Student: Which surface does this minibinder cover on its target, a polymerase beta nucleotidyltransferase domain-containing protein from Euryarchaeota?

The target is: MDYRGVAAEFKEEILRDLGSEIEAIILYGSVARGEENRESDIDIFVLVKNKRGEIYDRISRIRTRTDLKHSTLISLFVVDEKEFKEYMKLGSPFLTKVLREGVLLYGNEEFRKICKSIA

The 65-residue starting binder is: KMTALEKEVEKILEEFYSGKFKDIKTIIRRLIRALIEAIRQGNKKLVKIILRLMSDVLKYYKRNQ

Backbone model:
Amino acid sequence: MDYRGVAAEFKEEILRDLGSEIEAIILYGSVARGEENRESDIDIFVLVKNKRGEIYDRISRIRTRTDLKHSTLISLFVVDEKEFKEYMKLGSPFLTKVLREGVLLYGNEEFRKICKSIA
Amino acid sequence: KMTALEKEVEKILEEFYSGKFKDIKTIIRRLIRALIEAIRQGNKKLVKIILRLMSDVLKYYKRNQ
């Protein structure tokens, strides 16, 4: 079982369904470090433009379908732009670690601008 | 690749998210049956997947009260 491959498939499905709403998708945790075992979650951070409406539900549907197909457990952390900026200004140790240690599966120009403005 | 139980859970997932169900209690009942069977099979990952889907279903129920 190739957990990085599952994360890549998840990223492709998310972008296909939600493309313009997605600003970043980052794989982190043990899979990103190459330290996973069969019991590991696949930890994925998703930055969306706006969490309103059904955006989370659509991401969760894709997560569940992917997990059924591959017998995996994707652990989602989904935030919108406003939350991300606020958490980073407050110095979130968790998000700092995700950005330092994570594998960037997707990032658009707005994501890169936000990261520069925080630095 | 998918077992018969995994295929049933996928059908429940698609029916729930497409809105093709008579009422939410039917979805919940089918998920409970699938959960019991997943436990009997010792399929720990499928148990967690079903519990996560049940959580999504319950959030829908609360929003549409």

Tutor: Mainly one target helix, bearing D57, S60, R61, R63, T64, R65, D67 and L68, and the following loop around S71 and L73. The binder lays its first and third helices against them. All structures and binding effects here are computed, not measured, and may be mistaken. Each mutant is built on and compared with the template, the best design so far.

Student: Is R52A+D56P positive, negative or null for affinity?

Tutor: Strongly negative, most likely. Binder R52, in helix 3, forms a salt bridge with target D67 and a hydrogen bond to the I74 backbone, while binder D56 bonds to target S60. The mutant cannot be placed reliably. Alanine cannot replace those bonds and proline may distort the helix, so either could be responsible.

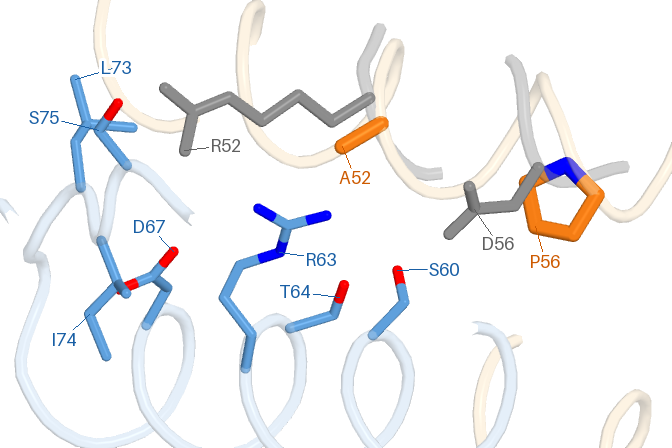
R52A+D56P near target S60, R63, D67 and I74, with old side chains gray, new ones orange and target residues blue. Only one of the repeated predictions is pictured each time, with dashes for its possible hydrogen bonds; the text goes by what most predictions agree on, which may be fewer bonds.

Student: How would you characterise the effect of Y17I?

Tutor: Unfavourable: predicted binding suffers. The tyrosine, in helix 1, rests against target D57 and R61. Isoleucine keeps only R61, and binder E14 loses its salt bridge to that arginine. The ring's longer reach seems useful.

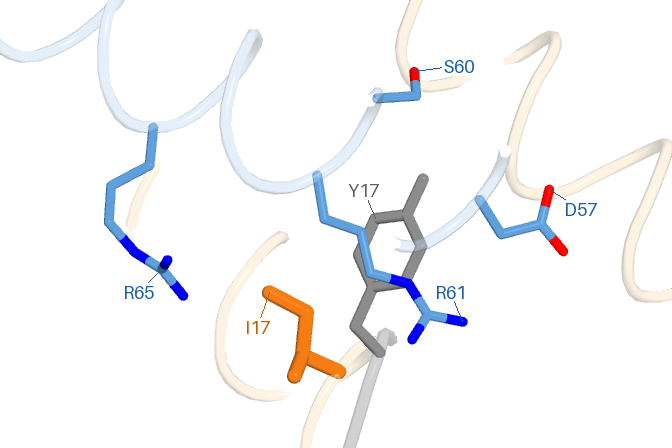
Y17I beside target D57, S60, R61 and R65.

Student: What do you predict E10Y+D56L does to target engagement?

Tutor: Probably weaker engagement. In helix 1, tyrosine settles against target R65 and L68, which glutamate only grazes, but leucine at binder position 56 gives up the hydrogen bond to target S60. Binder E14 also loses its bridge to target R65. These polar losses may outweigh the added packing.

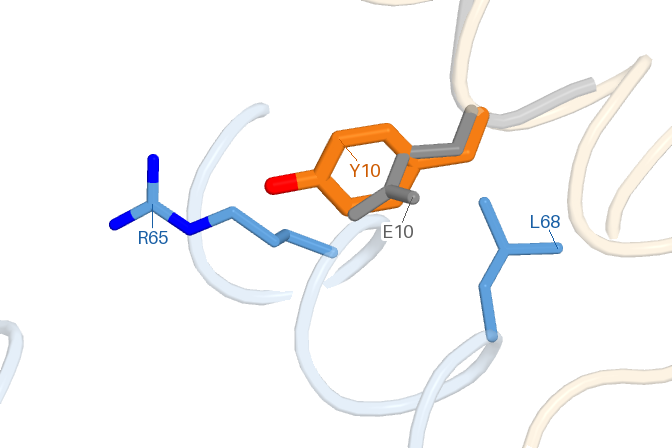
E10Y beside target R65 and L68.

Student: Your verdict on E10L: tighter, looser or the same?

Tutor: Much tighter, by prediction, and this becomes the template. Leucine turns glutamate's glancing contact into packing against target R65 and L68, and binder M2 now meets that L68 too. A hydrophobic side chain plausibly suits the patch formed by the target's leucine and the carbon stem of its arginine.

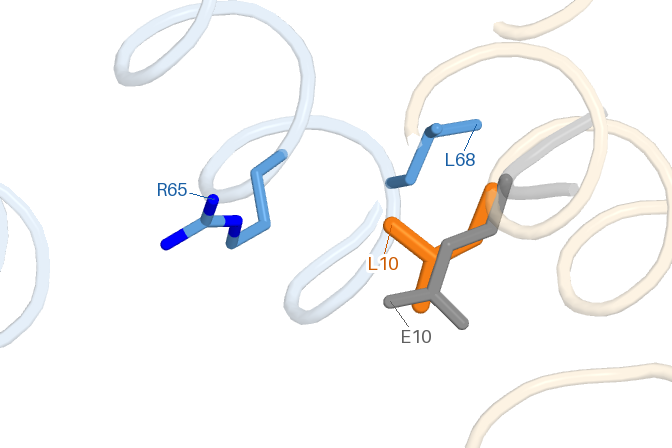
E10L beside target R65 and L68.

Student: Briefly, how does R52V+L53M change binding?

Tutor: It sharply erodes predicted binding. Valine only brushes the target, losing arginine's bonds to target D67 and I74. Methionine gains a contact with target T64, where leucine has no steady partner, but that apparently cannot compensate.

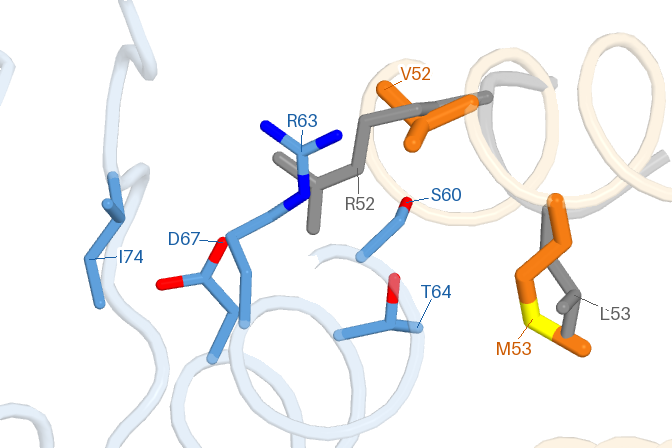
R52V+L53M near target R63, T64, D67 and I74.

Student: Is K48R+R52E a stronger binder than the template?

Tutor: No, it is predicted to be far weaker. Binder R48 keeps lysine's contact with target L73 and adds a salt bridge to D41, while binder E52 pairs with target R63. However, the bonds to target D67 and I74 vanish. New charge pairs do not necessarily replace old ones, and that aspartate may repel the glutamate.

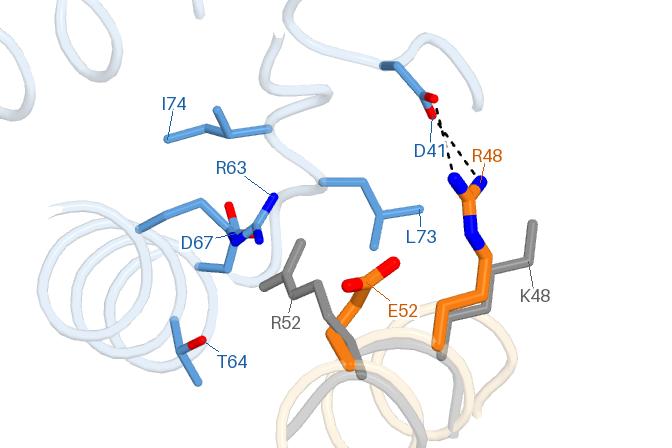
K48R+R52E near target D41, R63, D67, L73 and I74.

Student: How do you rate D56E for affinity?

Tutor: Null, most likely, so the template stands. Glutamate keeps the hydrogen bond to target S60 and adds a salt bridge to target R63. Meanwhile the binder's own R63 loses its bridge to target D57, so gain and loss may cancel.

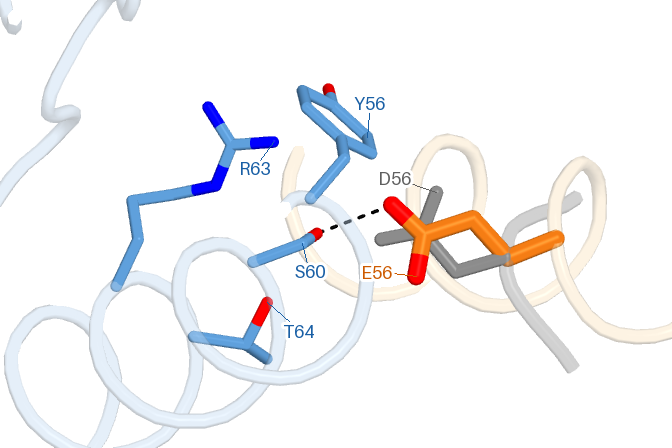
D56E near target Y56, S60, R63 and T64.

Student: What is the effect of E14N+D56N?

Tutor: Very unfavourable: modelled binding suffers badly. Binder position 14 trades salt bridges with target R61 and R65 for a hydrogen bond to R61, while binder N56 still bonds to target S60. Both substitutions remove negative charge opposite an arginine-rich helix, a likely cost, though their shares cannot be separated.

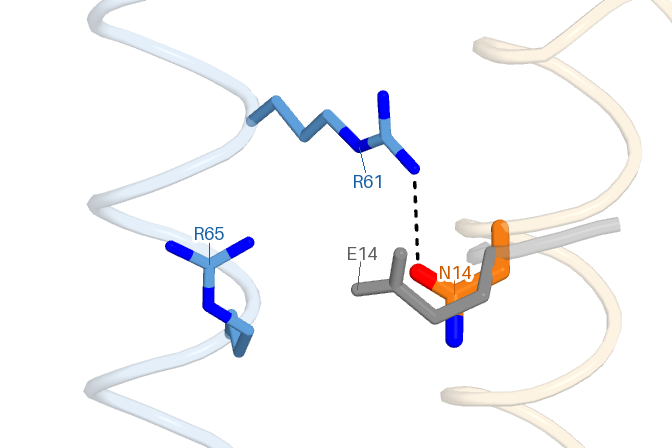
E14N beside target R61 and R65.

Student: What follows for engagement from R52Q+R63S?

Tutor: Probably much weaker engagement. Glutamine still lies against target R63 but lacks arginine's bonds to target D67 and I74. Serine, near the end of binder helix 3, drops the salt bridge to target D57. Both target aspartates thus lose a positive partner.

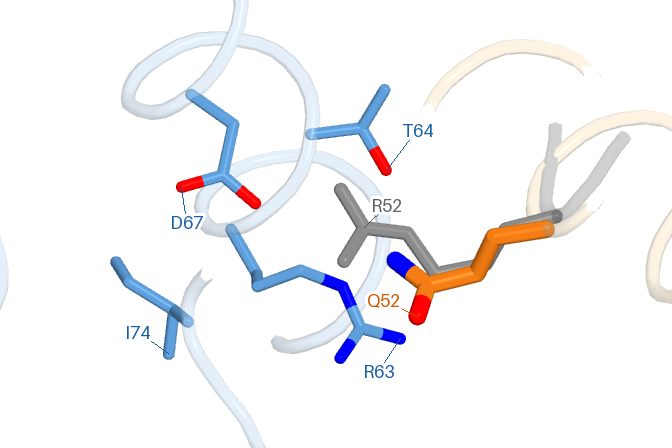
R52Q near target R63, T64, D67 and I74.

Student: Is binding tighter, looser or the same with R52S+L53W?

Tutor: Far looser, the predictions say. No dependable bound arrangement emerges, so the new contacts are unknown. Serine is presumably too short to replace arginine's bonds to target D67 and I74, and tryptophan may crowd the interface.

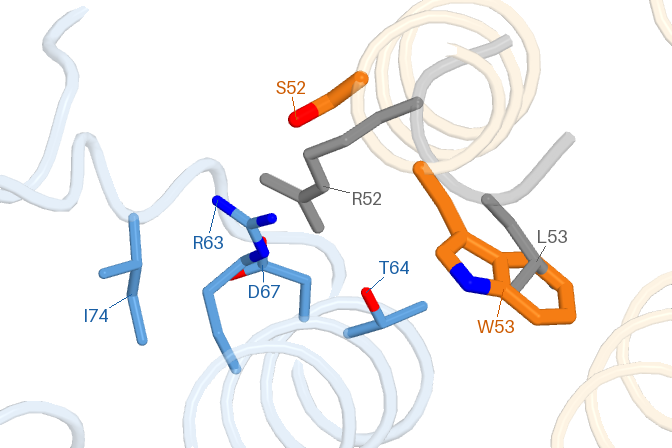
R52S+L53W near target R63, T64, D67 and I74.

Student: How does K1S+F21E alter binding?

Tutor: It boosts predicted binding, and both substitutions join the template. These binder loop positions have no lasting contact with the target before or after, and binder L13 even loses its packing against target R65. The contacts do not explain this gain.

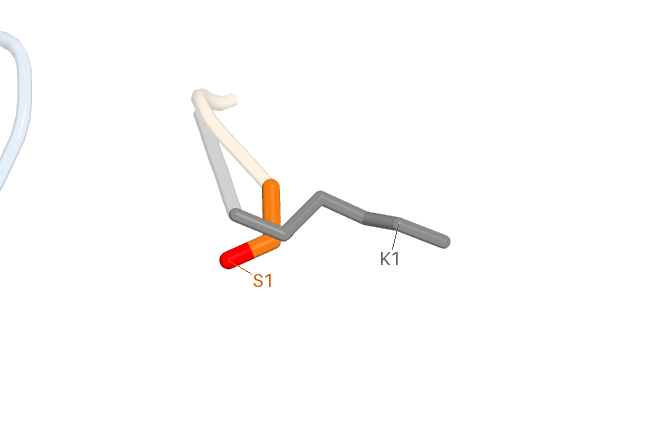
K1S, with no target residue close enough to be drawn.

Student: Does E6A+Y60R bind more strongly than the template?

Tutor: Yes, stronger by prediction, and both are carried forward. In helix 1, alanine gives up a hydrogen bond to target S71 and most contact with L68. In helix 3, arginine keeps tyrosine's packing against target D57 and adds a salt bridge to it. Binder E14 and D56 also gain bridges to target R61 and R63, respectively. Better charge pairing is a plausible cause, though neither substitution is tested alone.

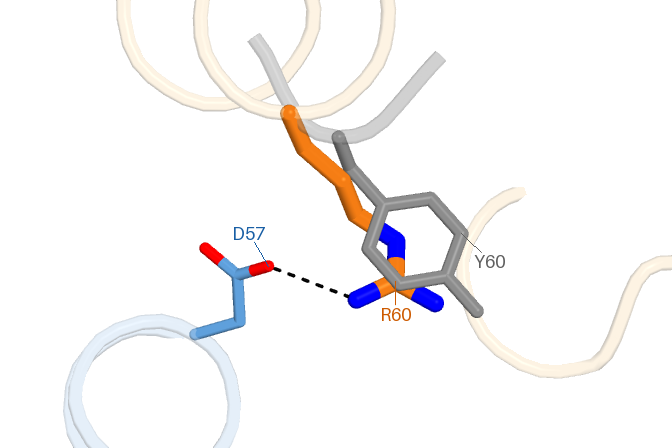
Y60R beside target D57.

Student: Positive, negative or null for V9I?

Tutor: Null, most likely, and valine stays. Either side chain, in binder helix 1, leans on target L68, so the extra carbon appears to add little.

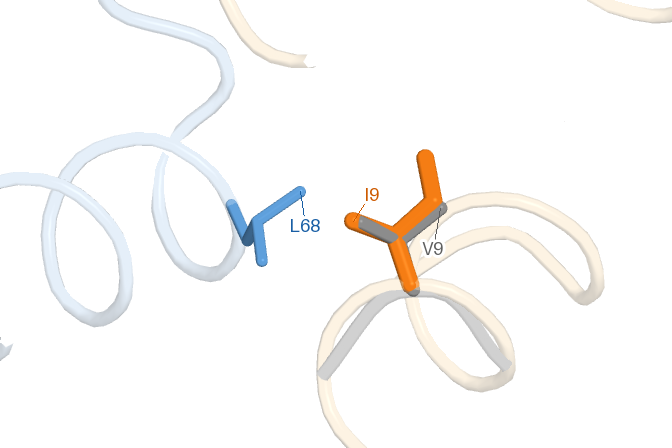
V9I beside target L68.

Student: How would you describe the effect of Y17Q?

Tutor: Strongly unfavourable: computed binding suffers. Glutamine touches target R61 as tyrosine does, yet binder E14 loses its bridge to that residue, just as with Y17I. Perhaps the aromatic ring holds the arginine where the glutamate can reach it.

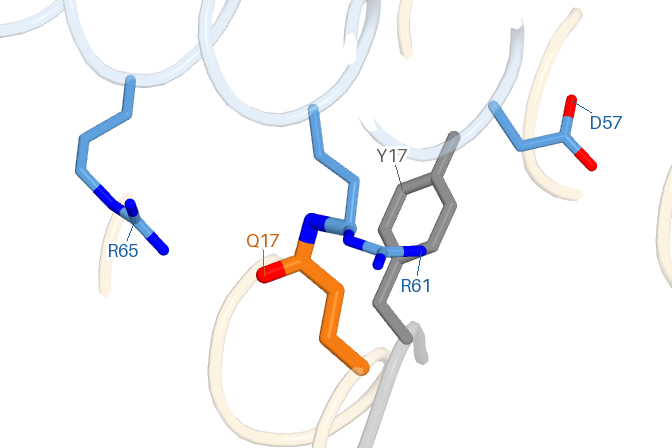
Y17Q near target D57, R61 and R65.

Student: What should Y17P+L53A do to engagement?

Tutor: Probably weaken it. Proline loses tyrosine's contact with target R61, and alanine scarcely reaches target T64, which binder L53 packs against in this template. Binder L13 and E14 lose contacts too, suggesting that helix 1 sits less snugly.

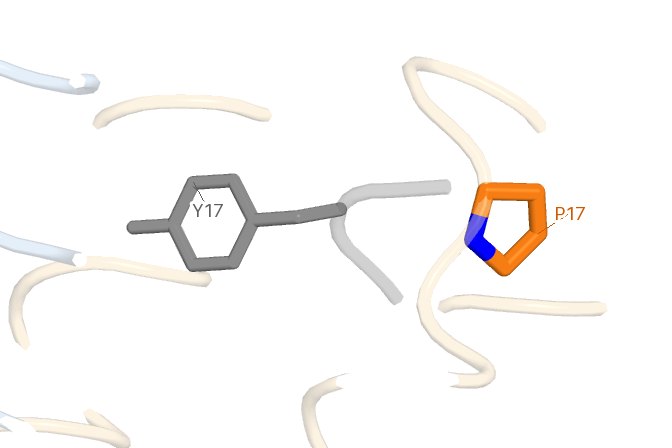
Y17P, with the old binder laid onto the new pose and no target residue close enough to be drawn.

Student: And the verdict on L10Q+L13I?

Tutor: Much looser, as modelled. Glutamine only skims target R65 and L68, where leucine packs. Binder L13 spans target R61, T64 and R65, whereas isoleucine meets only T64, and binder E14 loses its salt bridges. Added polarity at one position and altered branching at the other could both contribute.

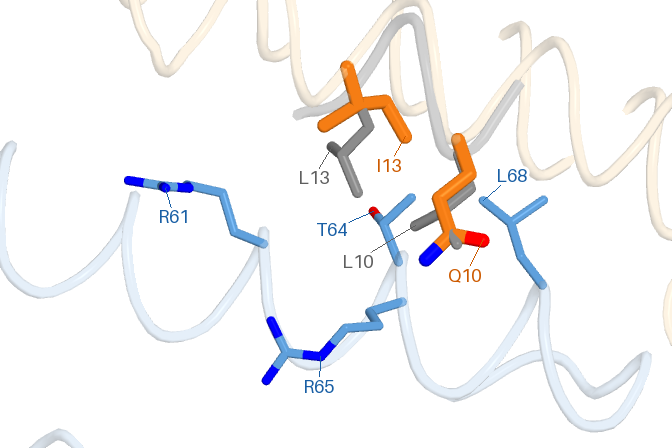
L10Q+L13I near target R61, T64, R65 and L68.

Student: What does A6K+E14I do?

Tutor: It erodes expected binding. Lysine gains a hydrogen bond to target S71 that alanine cannot offer, but isoleucine abandons glutamate's bridges to target R61 and R65 and finds no steady contact. This again suggests that those arginines favor an acidic partner.

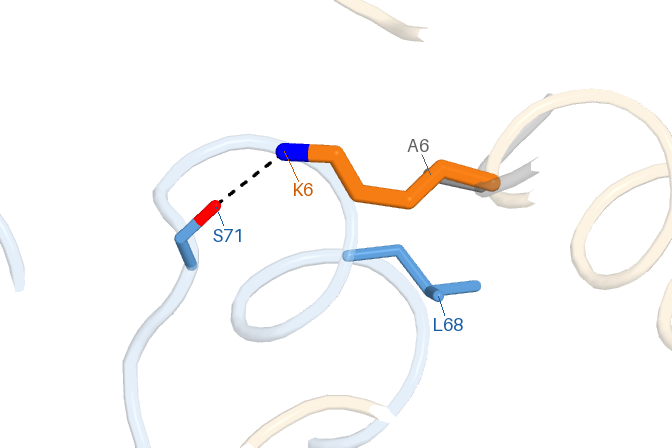
A6K beside target L68 and S71.

Student: Is L13M+K45R stronger than the template?

Tutor: No, it is predicted to be weaker. Methionine keeps leucine's contact with target T64 but loses R61 and R65. In binder helix 3, arginine retains lysine's bonds to the backbone of target R38 and S71 and packs more widely on the loop, but loses the hydrogen bond to target Y3. Either substitution could carry the cost.

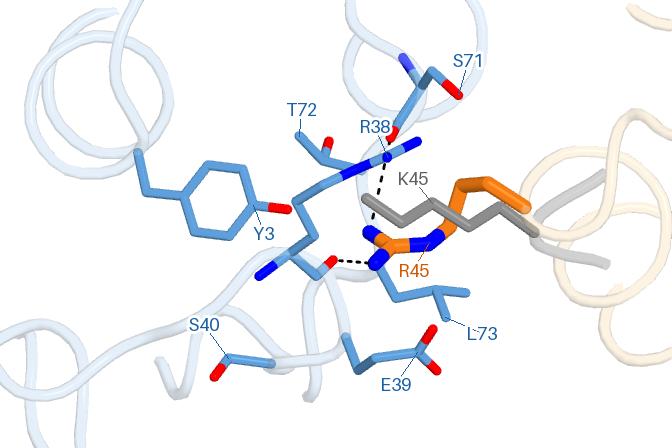
K45R near target Y3, R38, S71, T72 and L73.

Student: How does L53E+R63K rate for affinity?

Tutor: Negative, most likely. Glutamate stays against target T64 and adds a hydrogen bond to it, but lysine loses arginine's contacts with target G53 and D57. Binder L13 and E14 shed contacts as well. Placing a charge at a packing position may be costly, and lysine may lack arginine's reach.

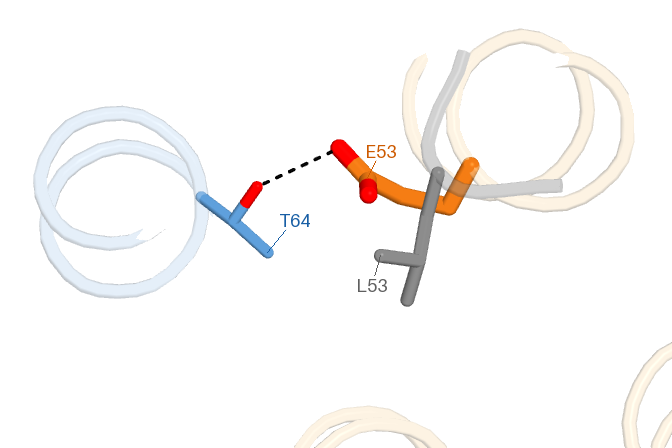
L53E beside target T64.

Student: Which design comes out best overall?

Tutor: The one carrying K1S+E6A+E10L+F21E+Y60R. It is predicted to bind far better than the starting design, with a confidently modelled interface.

Its sequence is: SMTALAKEVLKILEEFYSGKEKDIKTIIRRLIRALIEAIRQGNKKLVKIILRLMSDVLKRYKRNQ

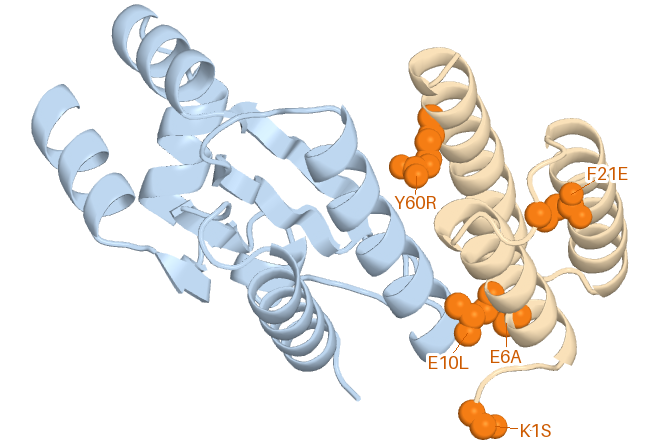
The whole final complex, with the target pale blue, the binder pale orange and side chains that differ from the start as orange spheres.

Student: So what does this target want from a binder?

Tutor: The predictions favor hydrophobic packing along the target helix, flanked by matching charges. On binder helix 1, that means leucine at position 10 against target R65 and L68, the clearest gain from a single substitution, with valine or isoleucine at binder position 9. Binder L13, acidic E14 and aromatic Y17 together cover target R61, T64 and R65.

On binder helix 3, they favor R52 for target D67 and the I74 backbone. Every mutant replacing it fares far worse, although each carries a second substitution. Binder position 56 takes either acidic residue opposite target S60 and R63, while binder R60 and R63 pair with target D57. Binder I49 and L53 supply hydrophobic packing, and binder K45 and K48 meet the loop around target L73.

The predictions argue against removing those charges, replacing the ring at binder position 17, making the packing leucines polar, or putting proline in the contact helices. Much of that evidence comes from paired substitutions, but it repeatedly suggests that a new contact is worth little if it costs one of the central salt bridges.